Mutating a minibinder against a bacterial HEPN domain protein

The target is a bacterial HEPN domain-containing protein, or possibly one domain of it. The site is a largely helical surface, with exposed hydrophobic side chains among charged residues and neighbouring loops.

Target sequence: MADLEQARSMLRMAYKDFNALIGMQENSLFADEIFGLHVQQAVEKALKAWLCVNEDIYPLTHELARLLVLLENHGADVEKFWPLVQFTMFAVQARYEEGISDLDEPINRAIEIENVRELLTHVEQRIAA

Starting binder sequence: QVEIDSDKYTARPREVGDKTYVLLYLKGKPPTEPFLAGVAPKGTSASFTYVDEDGDKINLKLN

Predicted structure:
Amino acid sequence: MADLEQARSMLRMAYKDFNALIGMQENSLFADEIFGLHVQQAVEKALKAWLCVNEDIYPLTHELARLLVLLENHGADVEKFWPLVQFTMFAVQARYEEGISDLDEPINRAIEIENVRELLTHVEQRIAA
Amino acid sequence: QVEIDSDKYTARPREVGDKTYVLLYLKGKPPTEPFLAGVAPKGTSASFTYVDEDGDKINLKLN
Repeated sequence: MADLEQARSMLRMAYKDFNALIGMQENSLFADEIFGLHVQQAVEKALKAWLCVNEDIYPLTHELARLLVLLENHGADVEKFWPLVQFTMFAVQARYEEGISDLDEPINRAIEIENVRELLTHVEQRIAA
Repeated sequence: QVEIDSDKYTARPREVGDKTYVLLYLKGKPPTEPFLAGVAPKGTSASFTYVDEDGDKINLKLN
């Protein structure tokens, strides 16, 4: 059974992380590792909110690939969100190590903000349906 | 084509867009619990080291 109240609550928390991304977009005082952490947090909460729409329970994990695979197994089309899984490392490793990046390319903050916005908007639509 | 030096995991590549994502799966578990070990441009070779939650070091080679 869907838990829409939990989904809405989780999505509100995801938007708090997203608003932090907006605040960091043009401000080089924030390290890319801090930006990346908030991307990971926004995405994790959004994916968990999406799982709440389809399921009562989501795993306790920071591993974004696992959340996407679970959504995909329930029939969701997650392909366009897949590149966001690269941000998992910021929740696990980057908190303790300066200068480390699993990312194939440097972070483009404007691009990643739009990628996160697309996910959040998609999850809003799933909750409203 | 992912070579891996682990008895605990299997590794599978997933191509999305212009990149290959290297995913680890625990042996004996459903394939719904991947861990991301690394990312490389599609069609390139790369090596990755993954350290799991138990501290085990896994070396991978994408060919």

The 63-residue binder meets the site mainly through its β-strands. Strands 2 and 3 cover target W82 and its neighbours, while strand 4 runs past target E63, A65, R66 and V69. All structures and binding outcomes here are computed, and none has been measured. Each mutant is compared with the parent, the best design so far.

1. Affinity after Y21L/L23D is predicted to fall far below the parent's. On binder strand 3, Y21 packs against target W82, P83, V85 and Q86, and L23 also touches W82. The mutant has no reliable pose, plausibly because it loses an aromatic ring and puts a carboxylate beside a hydrophobic patch.

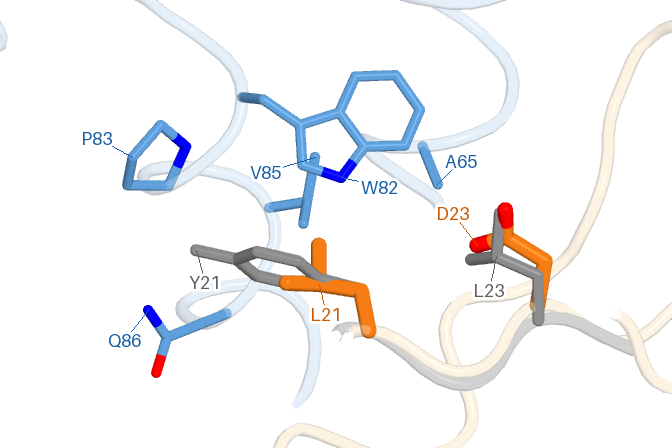
Y21L/L23D laid onto the parent's pose near target W82, P83 and V85, with old side chains gray, new ones orange and target residues blue. These views use one predicted model apiece and draw its polar contacts as dashes; the text goes by what most predictions agree on, which may be fewer bonds.

2. R14K/V16K presumably makes the binder inferior to the parent. On strand 2, R14 forms salt bridges with target E72 and E79, whereas K14 keeps only E72. K16 pairs with both glutamates, but binder Y21, L23 and P34 lose packing against target Q86, W82 and V69, respectively. The new charge pairs apparently do not compensate.

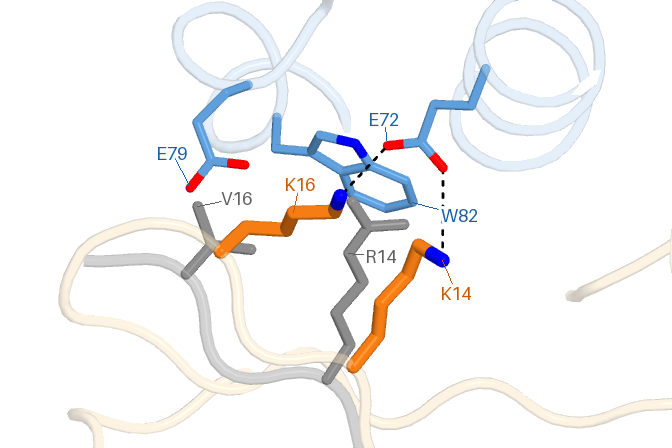
R14K/V16K with target E72, E79 and W82.

3. Should L36G/A40R be adopted, the target is expected to be held far more weakly. Binder L36, on strand 4, packs against target V85 and hydrogen-bonds through its backbone to E63, while A40 only grazes target D104. No convincing pose remains. Glycine removes the packing and may loosen the strand, though the bulky arginine could also interfere.

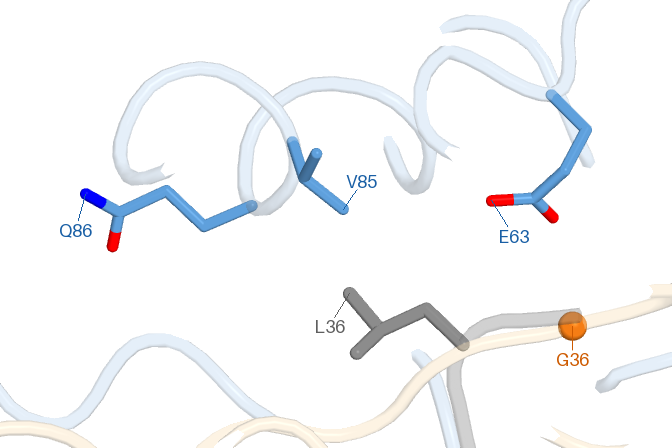
L36G with target E63, V85 and Q86.

4. According to the prediction, the P31E/E53D mutant binds better than the parent. Both positions lie in binder loops: 31 only brushes target V69 before and after, and 53 has no persistent contact either way. The contacts do not explain the gain. This mutant becomes the parent.

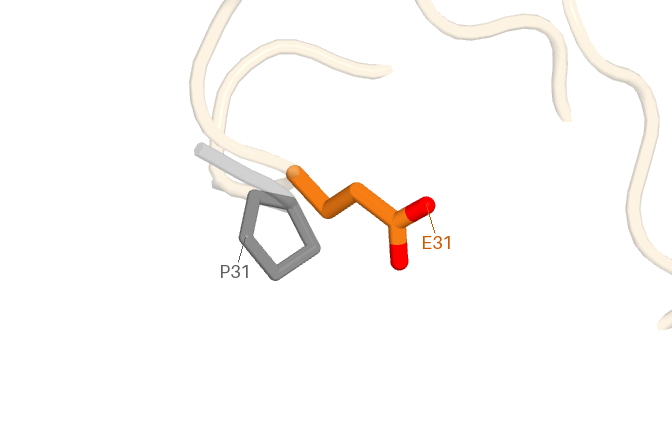
P31E, with no target residue close enough to be drawn.

5. Introduced into the binder, G17K/K19M gives a reduced predicted affinity. K19, on strand 3, forms salt bridges with target D104 and E105 in this parent, and neutral methionine makes no lasting contact. That loss is a likely cause, although loop position 17 also gives up its slight touch on target E79.

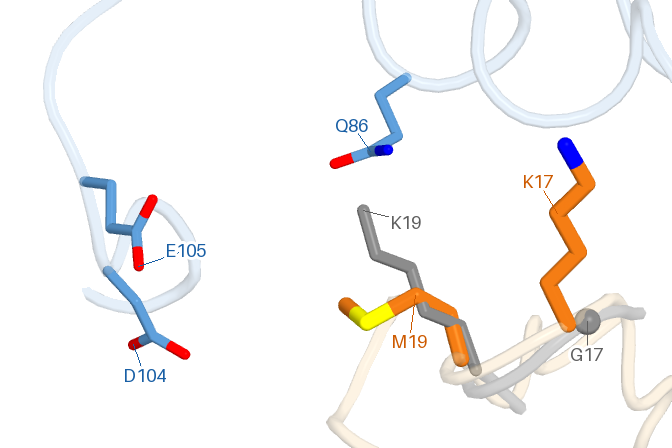
G17K/K19M with target Q86, D104 and E105.

6. Computed affinity after K19M/F35T stands below the parent's. The salt bridges to target D104 and E105 disappear again, while position 35 on strand 4 stays marginally in touch with target E63. Two weaker mutants sharing K19M suggest that this acidic loop favors a positive partner, though neither isolates the mutation.

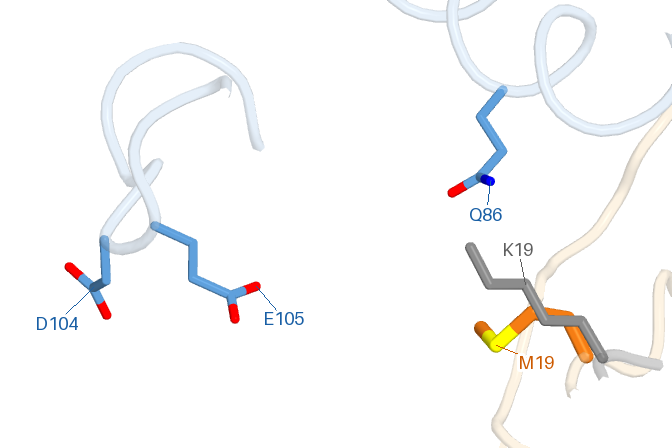
K19M with target Q86, D104 and E105.

7. E33Q/P34G presumably leaves the binder far inferior to the parent. Binder loop residue E33 forms a salt bridge with target R66, and P34, at the start of strand 4, packs on target A65, R66 and V69. The mutant finds no dependable pose, perhaps because it loses the charge, the packing and proline's rigidity together.

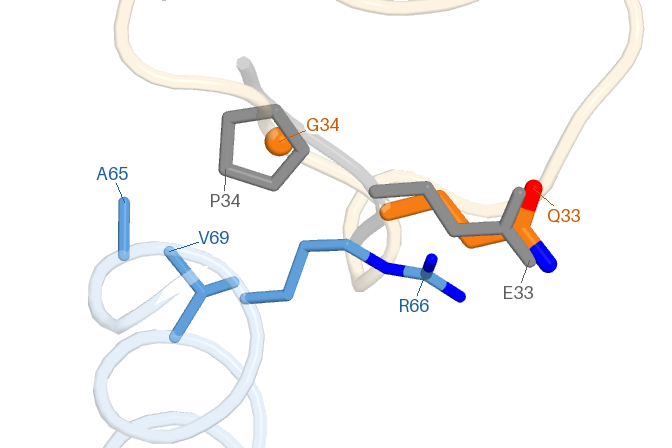
E33Q/P34G with target A65, R66 and V69.

8. With V16L/Y21M, the target is expected to be held more weakly. Binder L16 keeps target W82 but loses E79, and M21 reaches the same W82, P83 and V85 as tyrosine. Added contacts from binder T32 and L36 do not rescue it. A flexible methionine may cover this patch less well than a flat ring.

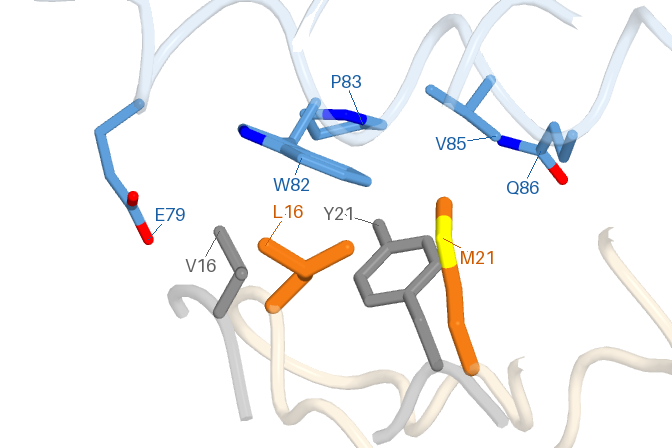
V16L/Y21M with target E79, W82, P83 and V85.

9. The V16P/E33K mutant is predicted to bind far worse than the parent, and has no credible pose. Proline probably distorts strand 2 where binder V16 rests on target E79 and W82. Lysine at 33, meanwhile, would face target R66 with a like charge in place of a salt bridge.

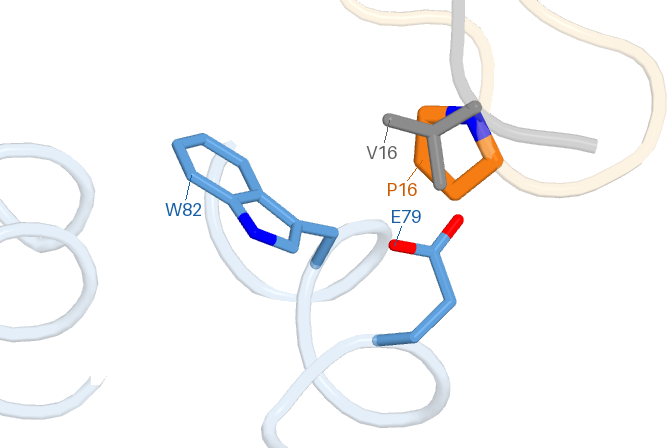
V16P with target E79 and W82.

10. A37V/Y50N gives a severely compromised affinity in the model. Neither binder position, on strands 4 and 5, has a stable target contact before or after, and binder F35 even gains packing on target E63. The contacts offer no explanation, so the cost may lie within the binder's own fold.

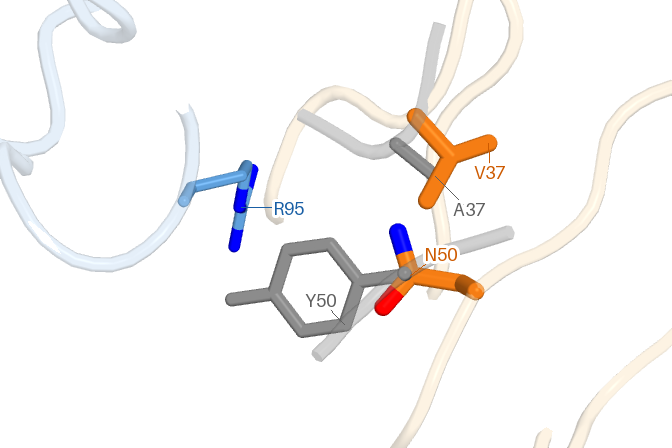
A37V/Y50N with target R95.

11. Affinity after K19R/A37E is computed to lie far below the parent's. Binder R19 keeps both salt bridges to target D104 and E105 and adds packing on D104, while E37 makes no lasting contact. Yet binder Y21 loses target W82, and binder P34 loses target A65. A larger residue at 37 may disturb how the sheet sits, though arginine could contribute.

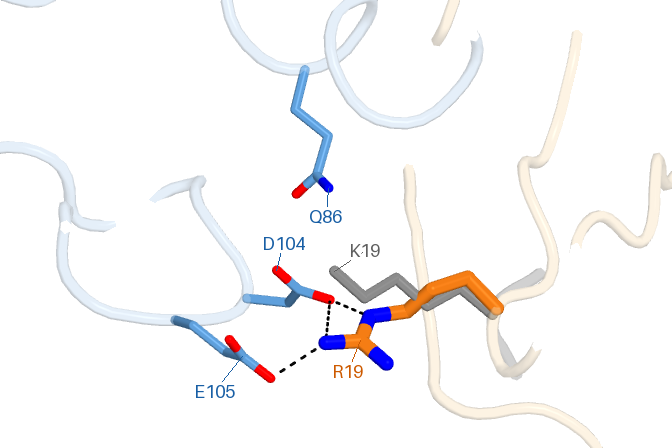
K19R with target Q86, D104 and E105.

12. F35I/Y50W presumably puts the binder about on par with the parent, which is retained. Binder position 35 still only skims target E63, and 50 still has no persistent contact. Both remain large and hydrophobic, which may be all this pose requires.

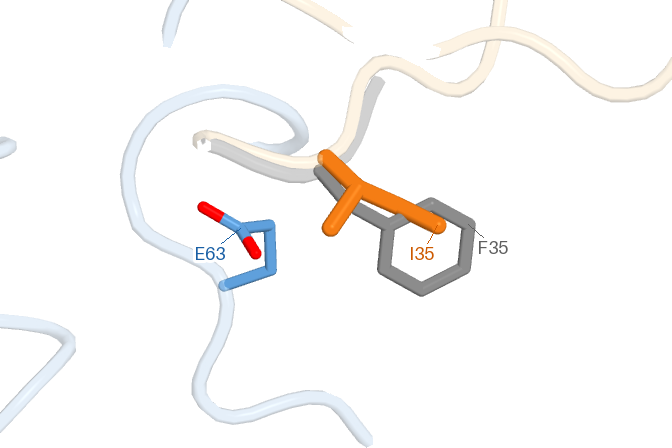
F35I with target E63.

13. Should T32S/T49Y be adopted, the modelled hold on the target weakens. Serine, like threonine at this binder loop position, lightly touches target R66, V69, L70 and N73, and position 49 on strand 5 makes no stable contact. Threonine's methyl group may matter, but the contacts show no clear cause.

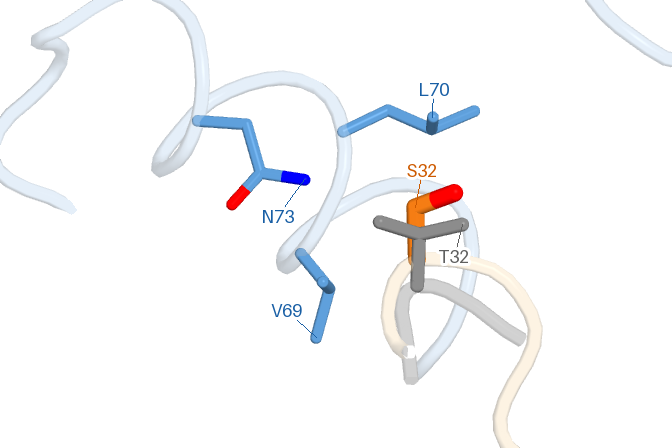
T32S with target V69, L70 and N73.

14. According to the prediction, the T32L/Y50E mutant binds far worse than the parent. Binder L32 gains packing on target L70, and E50 does not engage the target, so the contacts do not account for the drop. As with Y50N, losing the aromatic ring may unsettle strand 5.

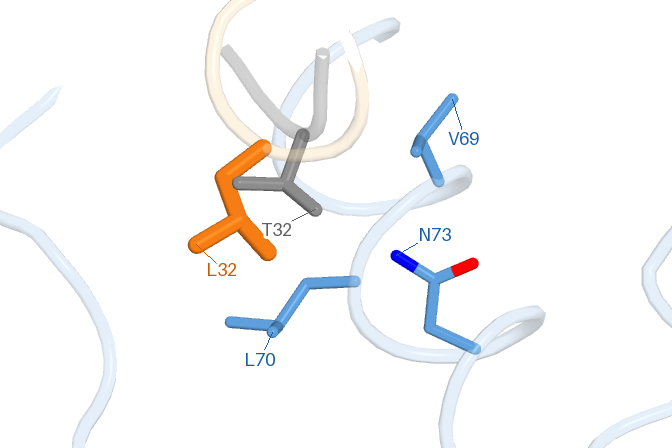
T32L with target V69, L70 and N73.

15. Introduced into the binder, Y21F/P34V improves the predicted affinity. F21 packs on target W82, P83 and V85 and adds Q86, while V34 keeps proline's contacts with target A65, R66 and V69. The pose shifts: binder V16 trades target E79 for P83, K19 hydrogen-bonds to target Q86, and T32 packs on target V69, although binder E33 and V39 lose some packing. Both new residues suit nonpolar surfaces, and neither can be credited alone. This mutant becomes the parent.

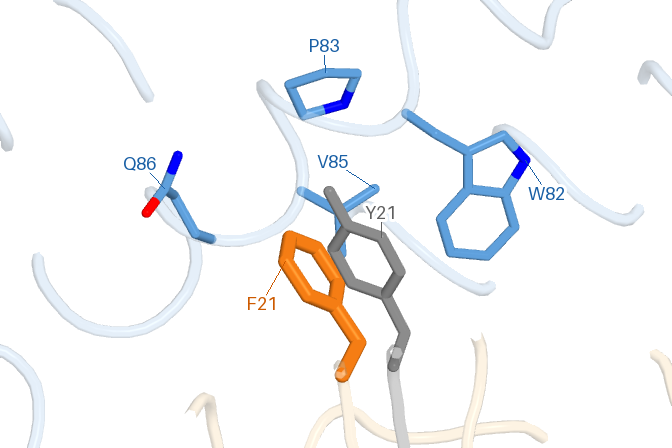
Y21F with target W82, P83, V85 and Q86.

16. Predicted affinity after T32N/D53K stands far below the parent's. In the shifted pose, binder D53 forms a salt bridge with target R95. Lysine loses it and probably repels the arginine, and binder Y50 lets go of R95 too. Binder N32 gains a backbone hydrogen bond to target R66 and keeps L70, but loses V69.

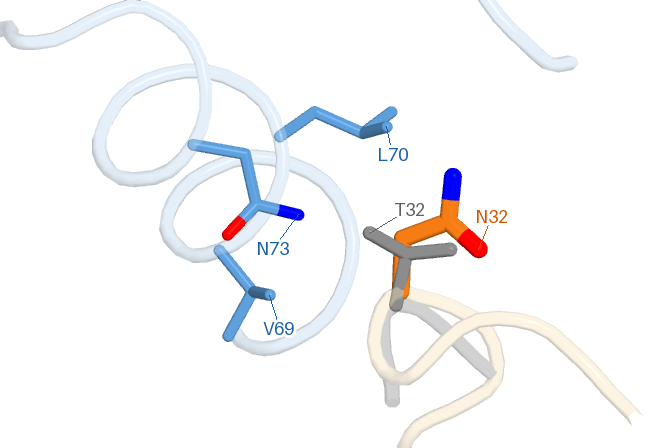
T32N with target V69, L70 and N73.

17. A37P/Y50F presumably makes the binder far inferior to the parent. Binder Y50 now hydrogen-bonds to target R95 and packs on R95 and Y96, and phenylalanine keeps none of this. Proline at 37 loses a light touch on target Y96 and may distort strand 4, since binder F35 and L36 both lose target E63. Either mutation could be responsible.

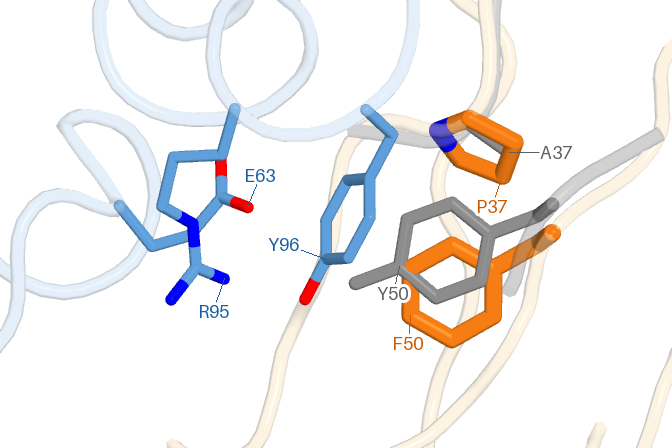
A37P/Y50F with target E63, R95 and Y96.

18. With T32S/V51E, the target is expected to be held more weakly. Binder S32 loses threonine's packing on target V69 and L70. On strand 5, V51 packs on target R95 and pairs with its backbone, whereas E51 makes no lasting contact despite its complementary charge. Valine's preference for a strand conformation may count for more here.

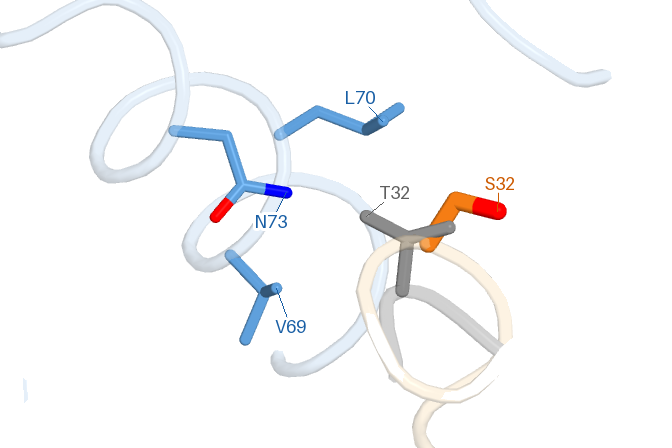
T32S with target V69, L70 and N73.

The best design overall is mutant 15, carrying P31E/E53D and Y21F/P34V. It has a confidently modelled interface and is predicted to bind far better than the starting binder.

Final binder sequence: QVEIDSDKYTARPREVGDKTFVLLYLKGKPETEVFLAGVAPKGTSASFTYVDDDGDKINLKLN

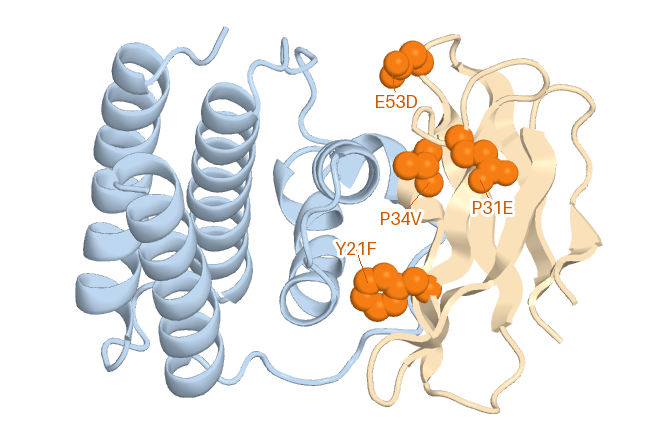
The final complex, with the target pale blue, the binder pale orange and side chains that differ from the start as orange spheres.

The predictions favor a hydrophobic centre over target W82, P83 and V85: an aromatic ring at binder position 21, supported by V16, L23 and L36. Beside it, compact V34 and T32 cover the target helix from A65 to L70, and the L36 backbone hydrogen-bonds to target E63 and Y96. Around this centre they favor complementary charges, with binder R14 facing target E72 and E79, K19 facing E105, E33 facing R66, and D53 facing R95. In the final pose, binder Y50 and V51 also hold target R95.

Since mutations came in pairs, the cautions are inferences. The predictions argue against removing or reversing those charges, putting charge at 23, introducing glycine or proline into the contacting strands, replacing T32, enlarging A37, or placing a nonaromatic polar residue at 50.